The target was a DUF2188 domain-containing protein, possibly just one domain of the full chain. The site was a patch of beta strands and neighboring loops, and the binder was a nanobody that reached it through CDR2 and CDR3. All structures and binding outcomes here were computed, and none was measured.

Target sequence: MSKTRHVVPNSDGGWDSKKGGAERASKHFETKKDAETYSRDLSRKEGSELFIHGKDGKIQRKDSHGNDKFPPRG

Starting nanobody: QVQLVESGGGSVQAGGSLRLSCAASGYTFKNSTIGWFRQAPGKEREGVAALLSDIGLVYYADSVKGRFTVSLDNAKNTVYLQMNSLKPEDTALYYCAAAKKIGYNLLAPESYDYWGQGTQVTVSA

Here is the predicted structure of the unmutated complex.
């Protein structure tokens, strides 16, 4: 449980991709879908657990390292 | 073993303010999930606020938005709930909670593993 990546709502509108432990978002997006796509790619590369948030404290999806066609690494 | 200890409860008139504290031992609030909950007599325990400390994100229940603020002091390993503009309906036993893993509903008690004993807040009309 060392690394996490989050897609979170931004209070000023839109959605942010944010790495666990970071003070600032990595990137801001107008749509949730774009934030998810960006964040899933990063989660795979980082080896992080991905959390997709709703606006009300509900977590809509959790992915460990992303589910991707890339095979497991030893 | 994990211990969560709430303090700062008391009696106050409507419109007043209180600050609750939750100090942890055996658990580090940095990079963790912390919740504030409350339970009034005859009601179910309800989520008030949830902090994901590793991303600095706080979710608030609609009933407290704009009035309550969560903060974290990492050096003291203590989470605070600042309660402003208190109303009689805020009267409840307030609990601090912590989770081993991020759950599916951060304002639901079922997402939390460790609980404090609670501190009473009473708001008079």
């Amino acid at each position: 449980m060392s690394k996490t990546r989050h897609v979170v709502p931004n209070s000023d509108g839109g959605w942010d991709s944010k790495k666990g432990g970071a003070e600032r978002a990595s990137k801001h997006f107008e749509t949730k879908k774009d934030a998810e796509t960006y964040s899933r790619d990063l989660s795979r590369k980082e080896g992080s657990e991905l959390f997709i948030h709703g606006k009300d404290g509900k977590i809509q999806r959790k992915d460990s390292h992303g589910n991707d066609k890339f095979p497991p690494r030893g | 073993q994990v211990q969560l200890v709430e303090s700062g409860g008391g009696s106050v008139q409507a419109g007043g303010s209180l600050r609750l504290s939750c100090a942890a031992s055996g658990y580090t609030f940095k990079n963790s999930t912390i919740g504030w909950f409350r339970q009034a007599p005859g009601k179910e325990r309800e989520g008030v606020a949830a902090l994901l400390s590793d991303i600095g994100l706080v979710y608030y229940a609609d009933s407290v938005k704009g009035r309550f603020t969560v903060s974290l002091d990492n050096a003291k390993n203590t989470v605070y709930l600042q309660m402003n503009s208190l109303k009689p309906e805020d009267t409840a036993l307030y609990y601090c909670a912590a989770a081993k893993k991020i759950g599916y509903n951060l304002l639901a008690p079922e997402s939390y593993d460790y609980w404090g004993q609670g501190t009473q807040v009473t708001v008079s009309a």

Numbering runs sequentially along each chain, with no antibody scheme applied. In the starting model, CDR2 set Asp54 against target Gly20 and Gly21, Ile55 against target His6 and Lys18, Leu57 against target Val8, and Tyr59 against target His53, Lys55 and Gly57. In CDR3, Ile102 packed against target Phe51 and Ile59, Asn105 touched target Lys58, and Tyr104 and Leu106 made backbone hydrogen bonds to target Ile59 and Gly57. Each variant was built on the working design, meaning the best one so far, and compared with it.

Computationally, the variant carrying D54T and I102L bound comparably to the starting design. Thr54 lost the packing against target Gly20 but kept the backbone hydrogen bond to Gly21, which needs no particular side chain. Leu102 covered target Phe51 and Ile59 much as its isomer had. Neither substitution was kept.

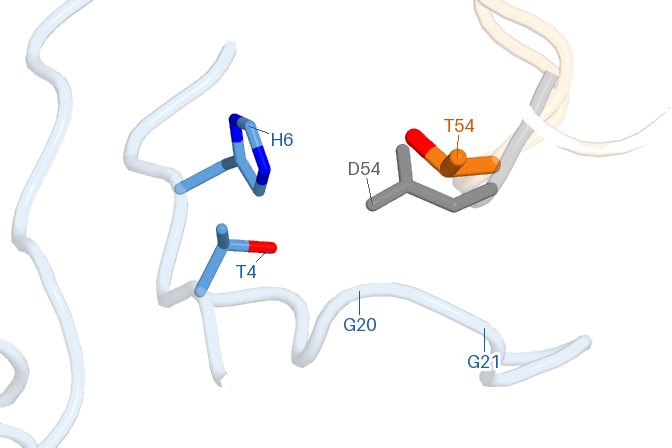
D54T near target Thr4, His6, Gly20 and Gly21, with the old side chain gray, the new one orange and target residues blue. Throughout, dashed lines are the polar contacts of just the one model drawn; the text follows the consensus of the predictions, so the two can differ.

Together, I55G, Y59I and L106I were predicted to disfavor binding heavily. The variant could not be placed reliably, so there were no new contacts to read. Glycine removed the side chain that had rested on target His6 and Lys18, and isoleucine at binder position 59 could not supply tyrosine's hydrogen bond to target His53. Either loss might have mattered, as might the branching added at 106.

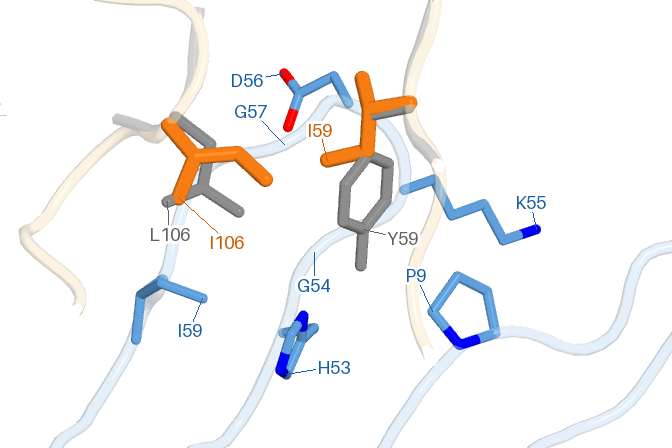
Y59I and L106I laid onto the earlier pose, near target His53, Lys55, Gly57 and Ile59.

With D54S and Y104P, the modelled interaction was essentially undisturbed. Ser54 gave up packing on target Gly20, and Pro104 gave up packing on target Ile59 and Lys62, yet both retained their backbone hydrogen bonds. Proline has no amide hydrogen, so position 104 presumably bonded through its carbonyl. The starting design stayed in place.

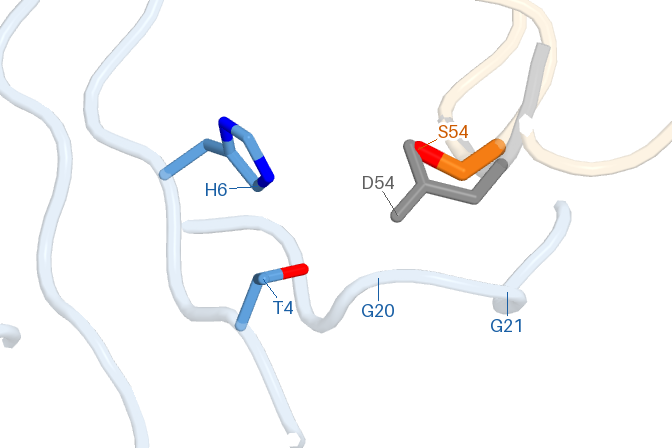
D54S beside target Thr4, His6, Gly20 and Gly21.

The variant with I55H and Y59V was computed to bind far less favorably, and it had no dependable pose. Histidine put a polar ring where an aliphatic side chain had met target His6 and Lys18, while valine lacked the reach and hydroxyl of Tyr59. Binder positions 55 and 59 had again changed together, so their effects could not be separated.

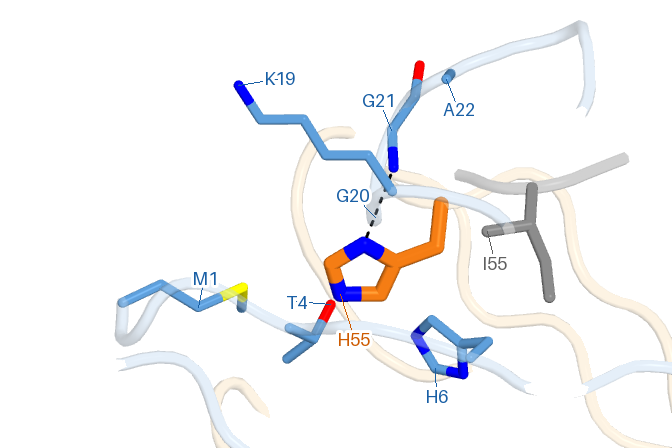
I55H with target Thr4, His6 and the stretch from Lys19 to Ala22.

L52M in CDR2 and L106H in CDR3 disfavored predicted binding, again leaving the pose uncertain. Leu52 had only grazed target His53, whereas Leu106 had both packed against and bonded to target Gly57. A polar ring may have suited that close approach poorly, but the methionine could equally have been responsible.

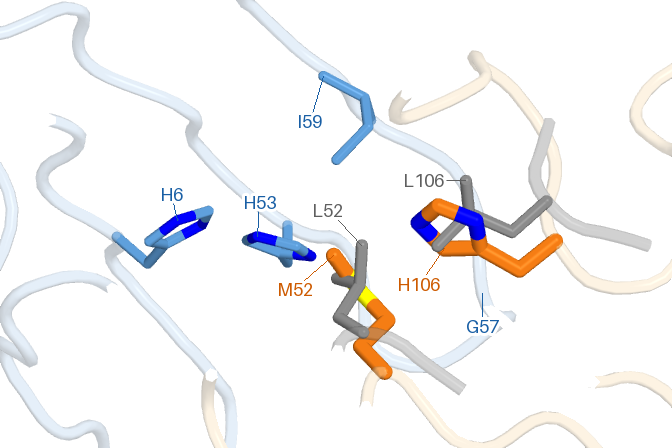
L106H and L52M near target His6, His53, Gly57 and Ile59.

With G56E, L57Y and A108G, the computed interaction was reinforced, and this variant became the working design. Gly56 had made no steady contact, but Glu56 packed against target Arg24 and formed a salt bridge with it. Tyr57 kept leucine's contact with target Val8, extended onto Pro9 and hydrogen-bonded to its backbone. Position 108 had no steady contact either way. The two CDR2 substitutions were the likelier contributors, although none was tested alone. The gain came even though binder Asp54 and Ile55 lost their backbone bonds to target Gly21 and Lys18.

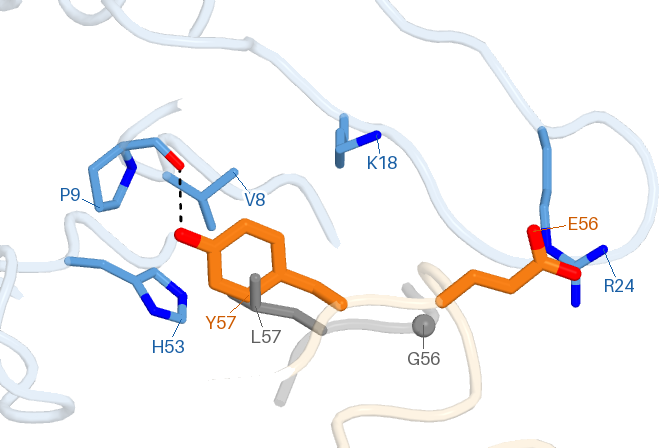
L57Y and G56E with target Val8, Pro9, Lys18, Arg24 and His53.

Computationally, the variant carrying S53G, I102W and G103W bound much less favorably and could not be positioned with confidence. Ile102 had rested on target Phe51, while Ser53 and Gly103 had only brushed target Arg24 and Ile59. Two adjacent tryptophans may have crowded this surface, and exchanging glycines in and out may have altered the shape of both loops.

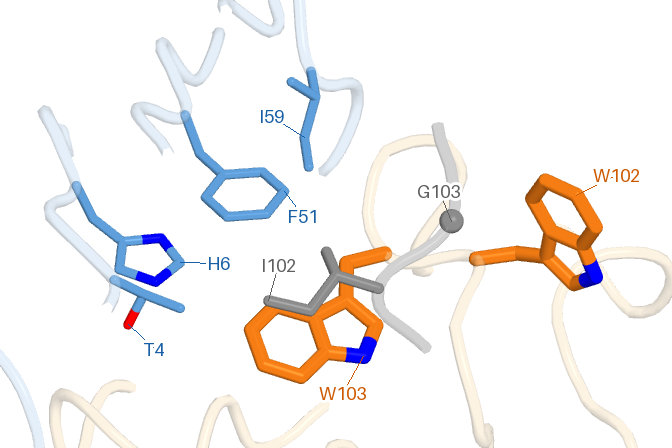
I102W and G103W laid onto the earlier pose, near target Thr4, His6, Phe51 and Ile59.

Y104Q in CDR3 had a roughly neutral influence on predicted binding and was not kept. Glutamine lost the packing against target Lys62 but preserved the backbone bond to target Ile59, which binder Ile102 now also touched. As with proline, this suggested that the main chain mattered more here than the aromatic ring.

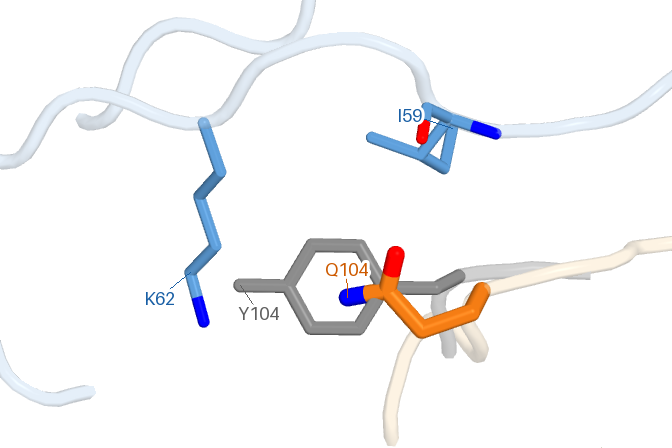
Y104Q beside target Ile59 and Lys62.

Y57W reinforced the modelled interaction and was carried into the working design. Tryptophan kept the contacts with target Val8 and Pro9, including the hydrogen bond to the Pro9 backbone, and added packing against target Lys18 and His53. The broader indole probably covered more of this surface while still offering a hydrogen-bond donor. Nearby, binder Tyr59 traded its contacts with target His53 for packing on target Lys55 and Asp56 and a bond to the Lys55 backbone.

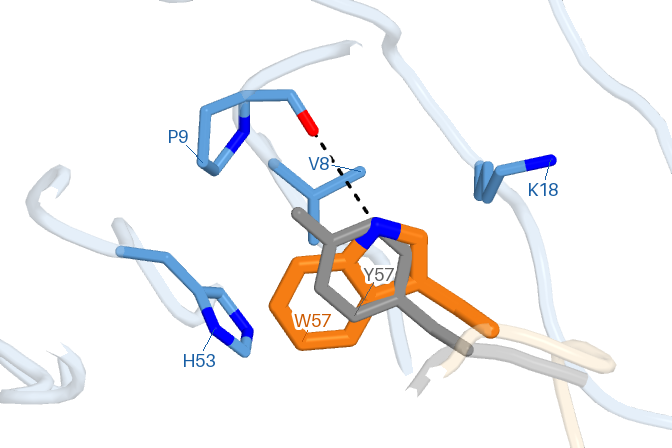
Y57W among target Val8, Pro9, Lys18 and His53.

The variant carrying E56P was computed to bind less favorably. Proline gave up both the salt bridge and the packing with target Arg24, and binder Trp57 lost its contacts with target Lys18 and His53. Backbone bonds appeared from binder positions 54, 55 and 56 to target Gly21 or Lys18, but evidently did not compensate. The cost could have come from losing glutamate, from proline constraining the loop, or both.

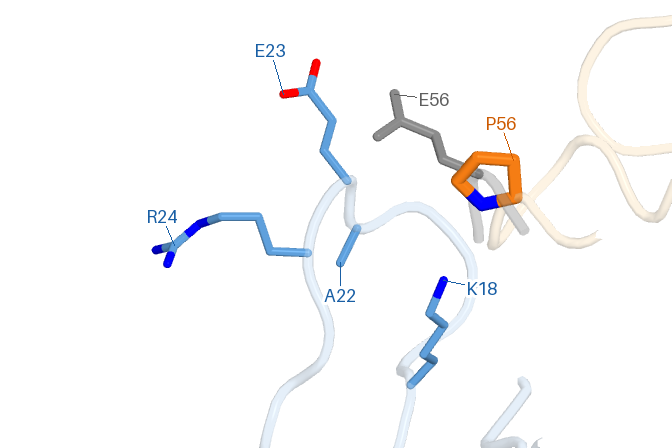
E56P near target Lys18, Ala22, Glu23 and Arg24.

W57L, N105R and L107V together strongly disfavored predicted binding, and no trustworthy pose emerged. Leucine could offer neither the indole's breadth nor its hydrogen bond to target Pro9, and arginine placed a positive charge where Asn105 had touched target Lys58. Leu107 had made only marginal contact. Since the starting design had a clear pose with Leu57, that reversion was unlikely to be the whole explanation.

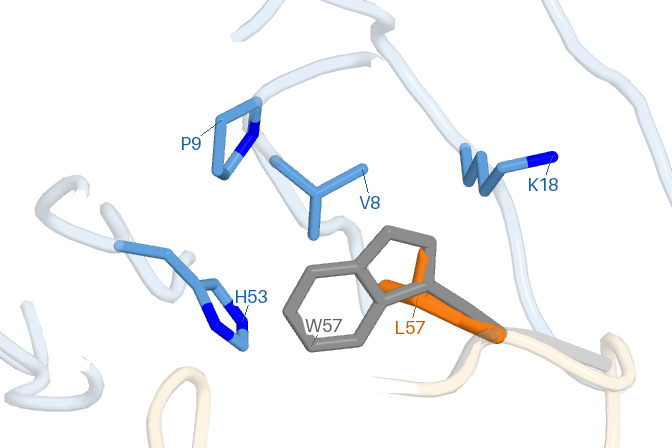
W57L laid onto the earlier pose, with target Val8, Pro9, Lys18 and His53.

With D54E and I55V, the computed interaction was severely undermined. Locally things looked reasonable: Glu54 hydrogen-bonded to target Thr4 and His6, and Val55 still packed against target His6 and Lys18. However, the binder shifted as a whole. Glu56 lost target Arg24, and Trp57 moved off target Val8 toward Asn10 and Ser11.

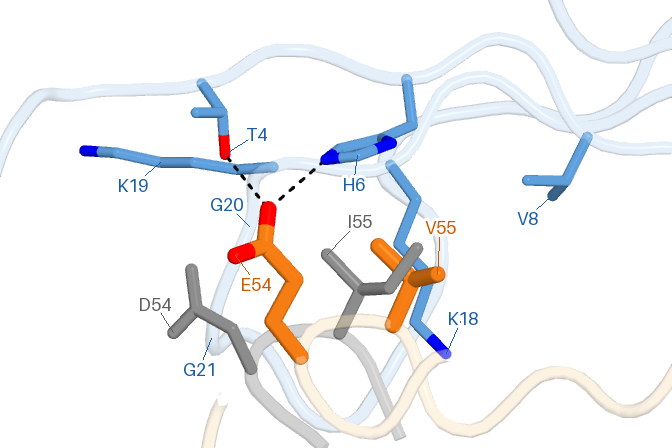
D54E and I55V with target Thr4, His6, Val8 and Lys18 through Gly21.

Computationally, the variant carrying D54E alone bound comparably to the working design and was not adopted. Glutamate preserved aspartate's contacts with target Gly20, Gly21 and Arg24 and added a hydrogen bond to Thr4. That pointed to I55V, alone or combined with Glu54, as the source of the preceding loss. The shorter valine may have seated the loop differently.

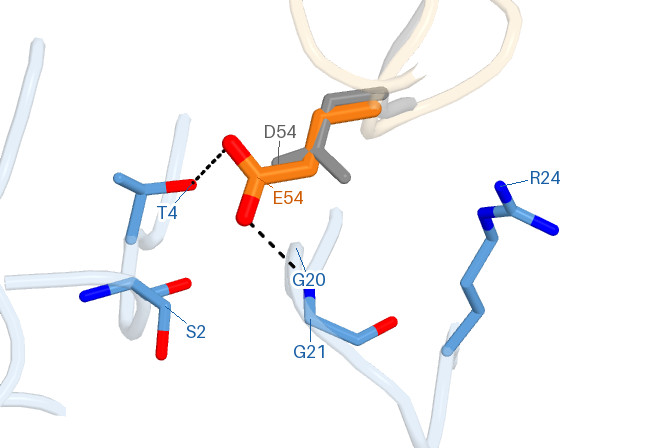
D54E near target Ser2, Thr4, Gly20, Gly21 and Arg24.

I55M, E56R and Y104R were predicted to disfavor binding by a wide margin. Met55 still packed on target His6 and Lys18, and Arg104 kept the backbone bond to target Ile59. Arg56 formed a salt bridge with target Glu23 in place of glutamate's with Arg24, while binder Asp54 lost its contacts with target Gly20 and Arg24, and Trp57 lost target Lys18. Adding positive charge near so many basic residues was a plausible cause, though no substitution was isolated.

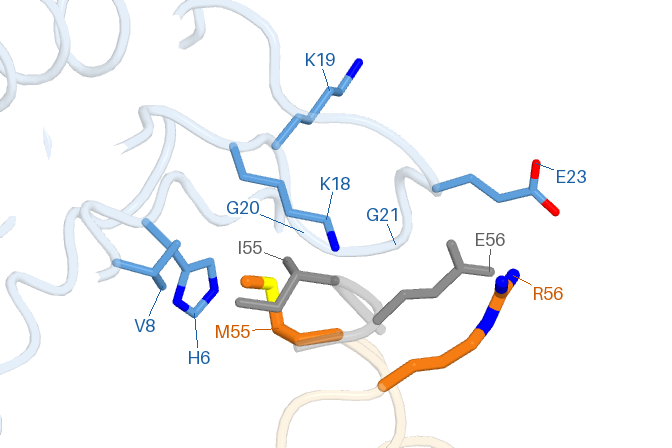
I55M and E56R with target His6, Val8, Lys18 through Gly21, and Glu23.

I102V left the modelled interaction about where it was and was not retained. Valine still packed against target Phe51 and Ile59 and also touched His6. Along with the earlier leucine, this suggested that the patch accepted several modestly sized aliphatic side chains.

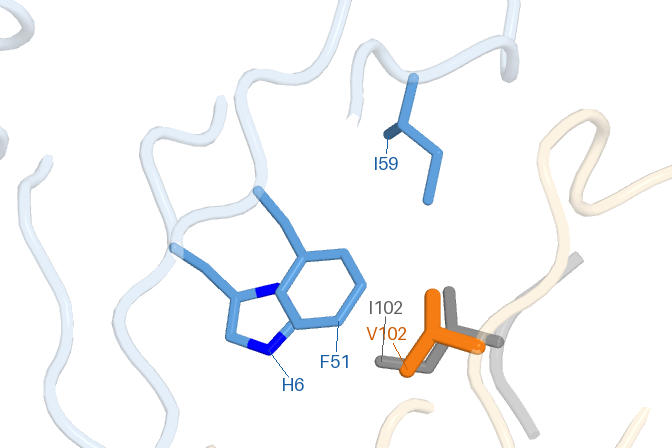
I102V beside target His6, Phe51 and Ile59.

The variant carrying L52F was computed to bind far less favorably. Leucine had scarcely reached target His6 and His53, and phenylalanine packed against both. Meanwhile, binder Glu56 lost its salt bridge to target Arg24, and Tyr104 lost contact with target Lys58. The rigid ring may have wedged the surfaces apart, but the contacts did not fully account for so large a drop.

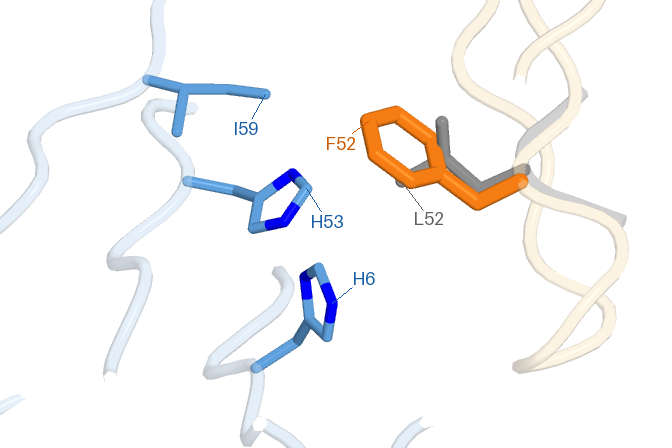
L52F near target His6, His53 and Ile59.

S53H and N105S together favored predicted binding, and both entered the working design. The binder's new His53 only skimmed target Arg24, as serine had, and Ser105 touched target Lys58 more lightly than asparagine. Asn31 in CDR1 gained a hydrogen bond to Arg24, while Glu56 lost its salt bridge there. These contacts did not clearly explain the gain, and neither substitution could be credited alone. They did suggest that the salt bridge itself was dispensable.

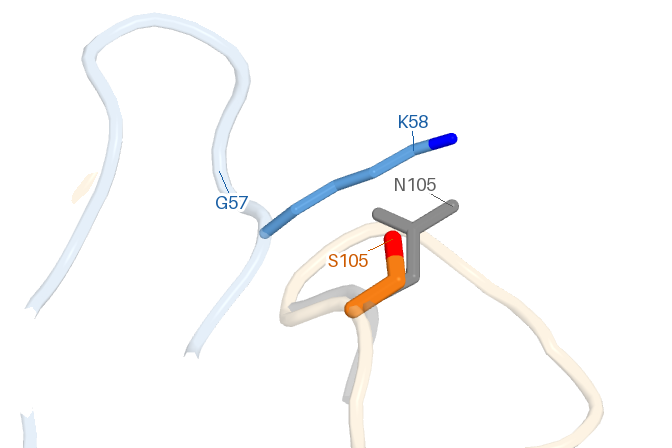
N105S beside target Gly57 and Lys58.

That variant was the best overall, with a confidently modelled interface and predicted binding far better than at the start. It differed from the starting nanobody by S53H, G56E, L57W, N105S and A108G.

Final nanobody: QVQLVESGGGSVQAGGSLRLSCAASGYTFKNSTIGWFRQAPGKEREGVAALLHDIEWVYYADSVKGRFTVSLDNAKNTVYLQMNSLKPEDTALYYCAAAKKIGYSLLGPESYDYWGQGTQVTVSA

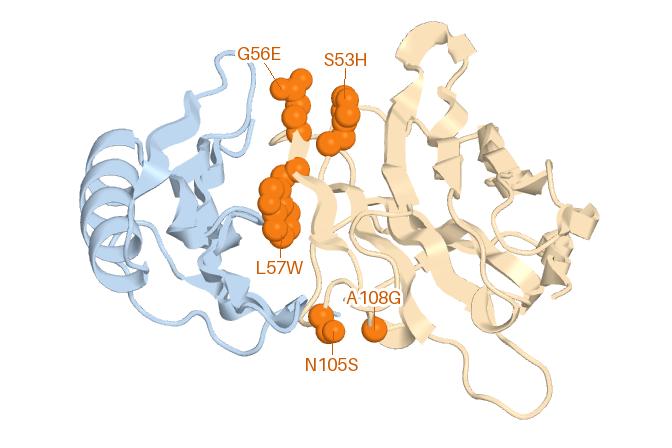
The final complex, with the target pale blue, the binder pale orange and side chains that differ from the start shown as orange spheres.

For this target, the predictions favored a broad aromatic hydrogen-bond donor at binder position 57, with tryptophan lying over target Val8, Pro9 and Lys18. They favored glutamate at 56 against target Arg24, which also took hydrogen bonds from binder Asn31 and the Asp54 backbone. Ile55, on target His6 and Lys18, and Tyr59, along target Lys55 to Gly57, looked worth keeping: every variant that changed either fared much worse, though always with other substitutions present.

In CDR3, the models favored a modest aliphatic residue at 102 against target Phe51, plus backbone hydrogen bonds from 104 and Leu106 to target Ile59 and Gly57. Binder positions 54 and 104 tolerated several side chains, and His53 and Ser105 were supported only as a pair. The predictions argued most directly against phenylalanine at 52 and proline at 56, and more tentatively against tryptophans at 102 and 103 or extra arginines facing this lysine-rich surface.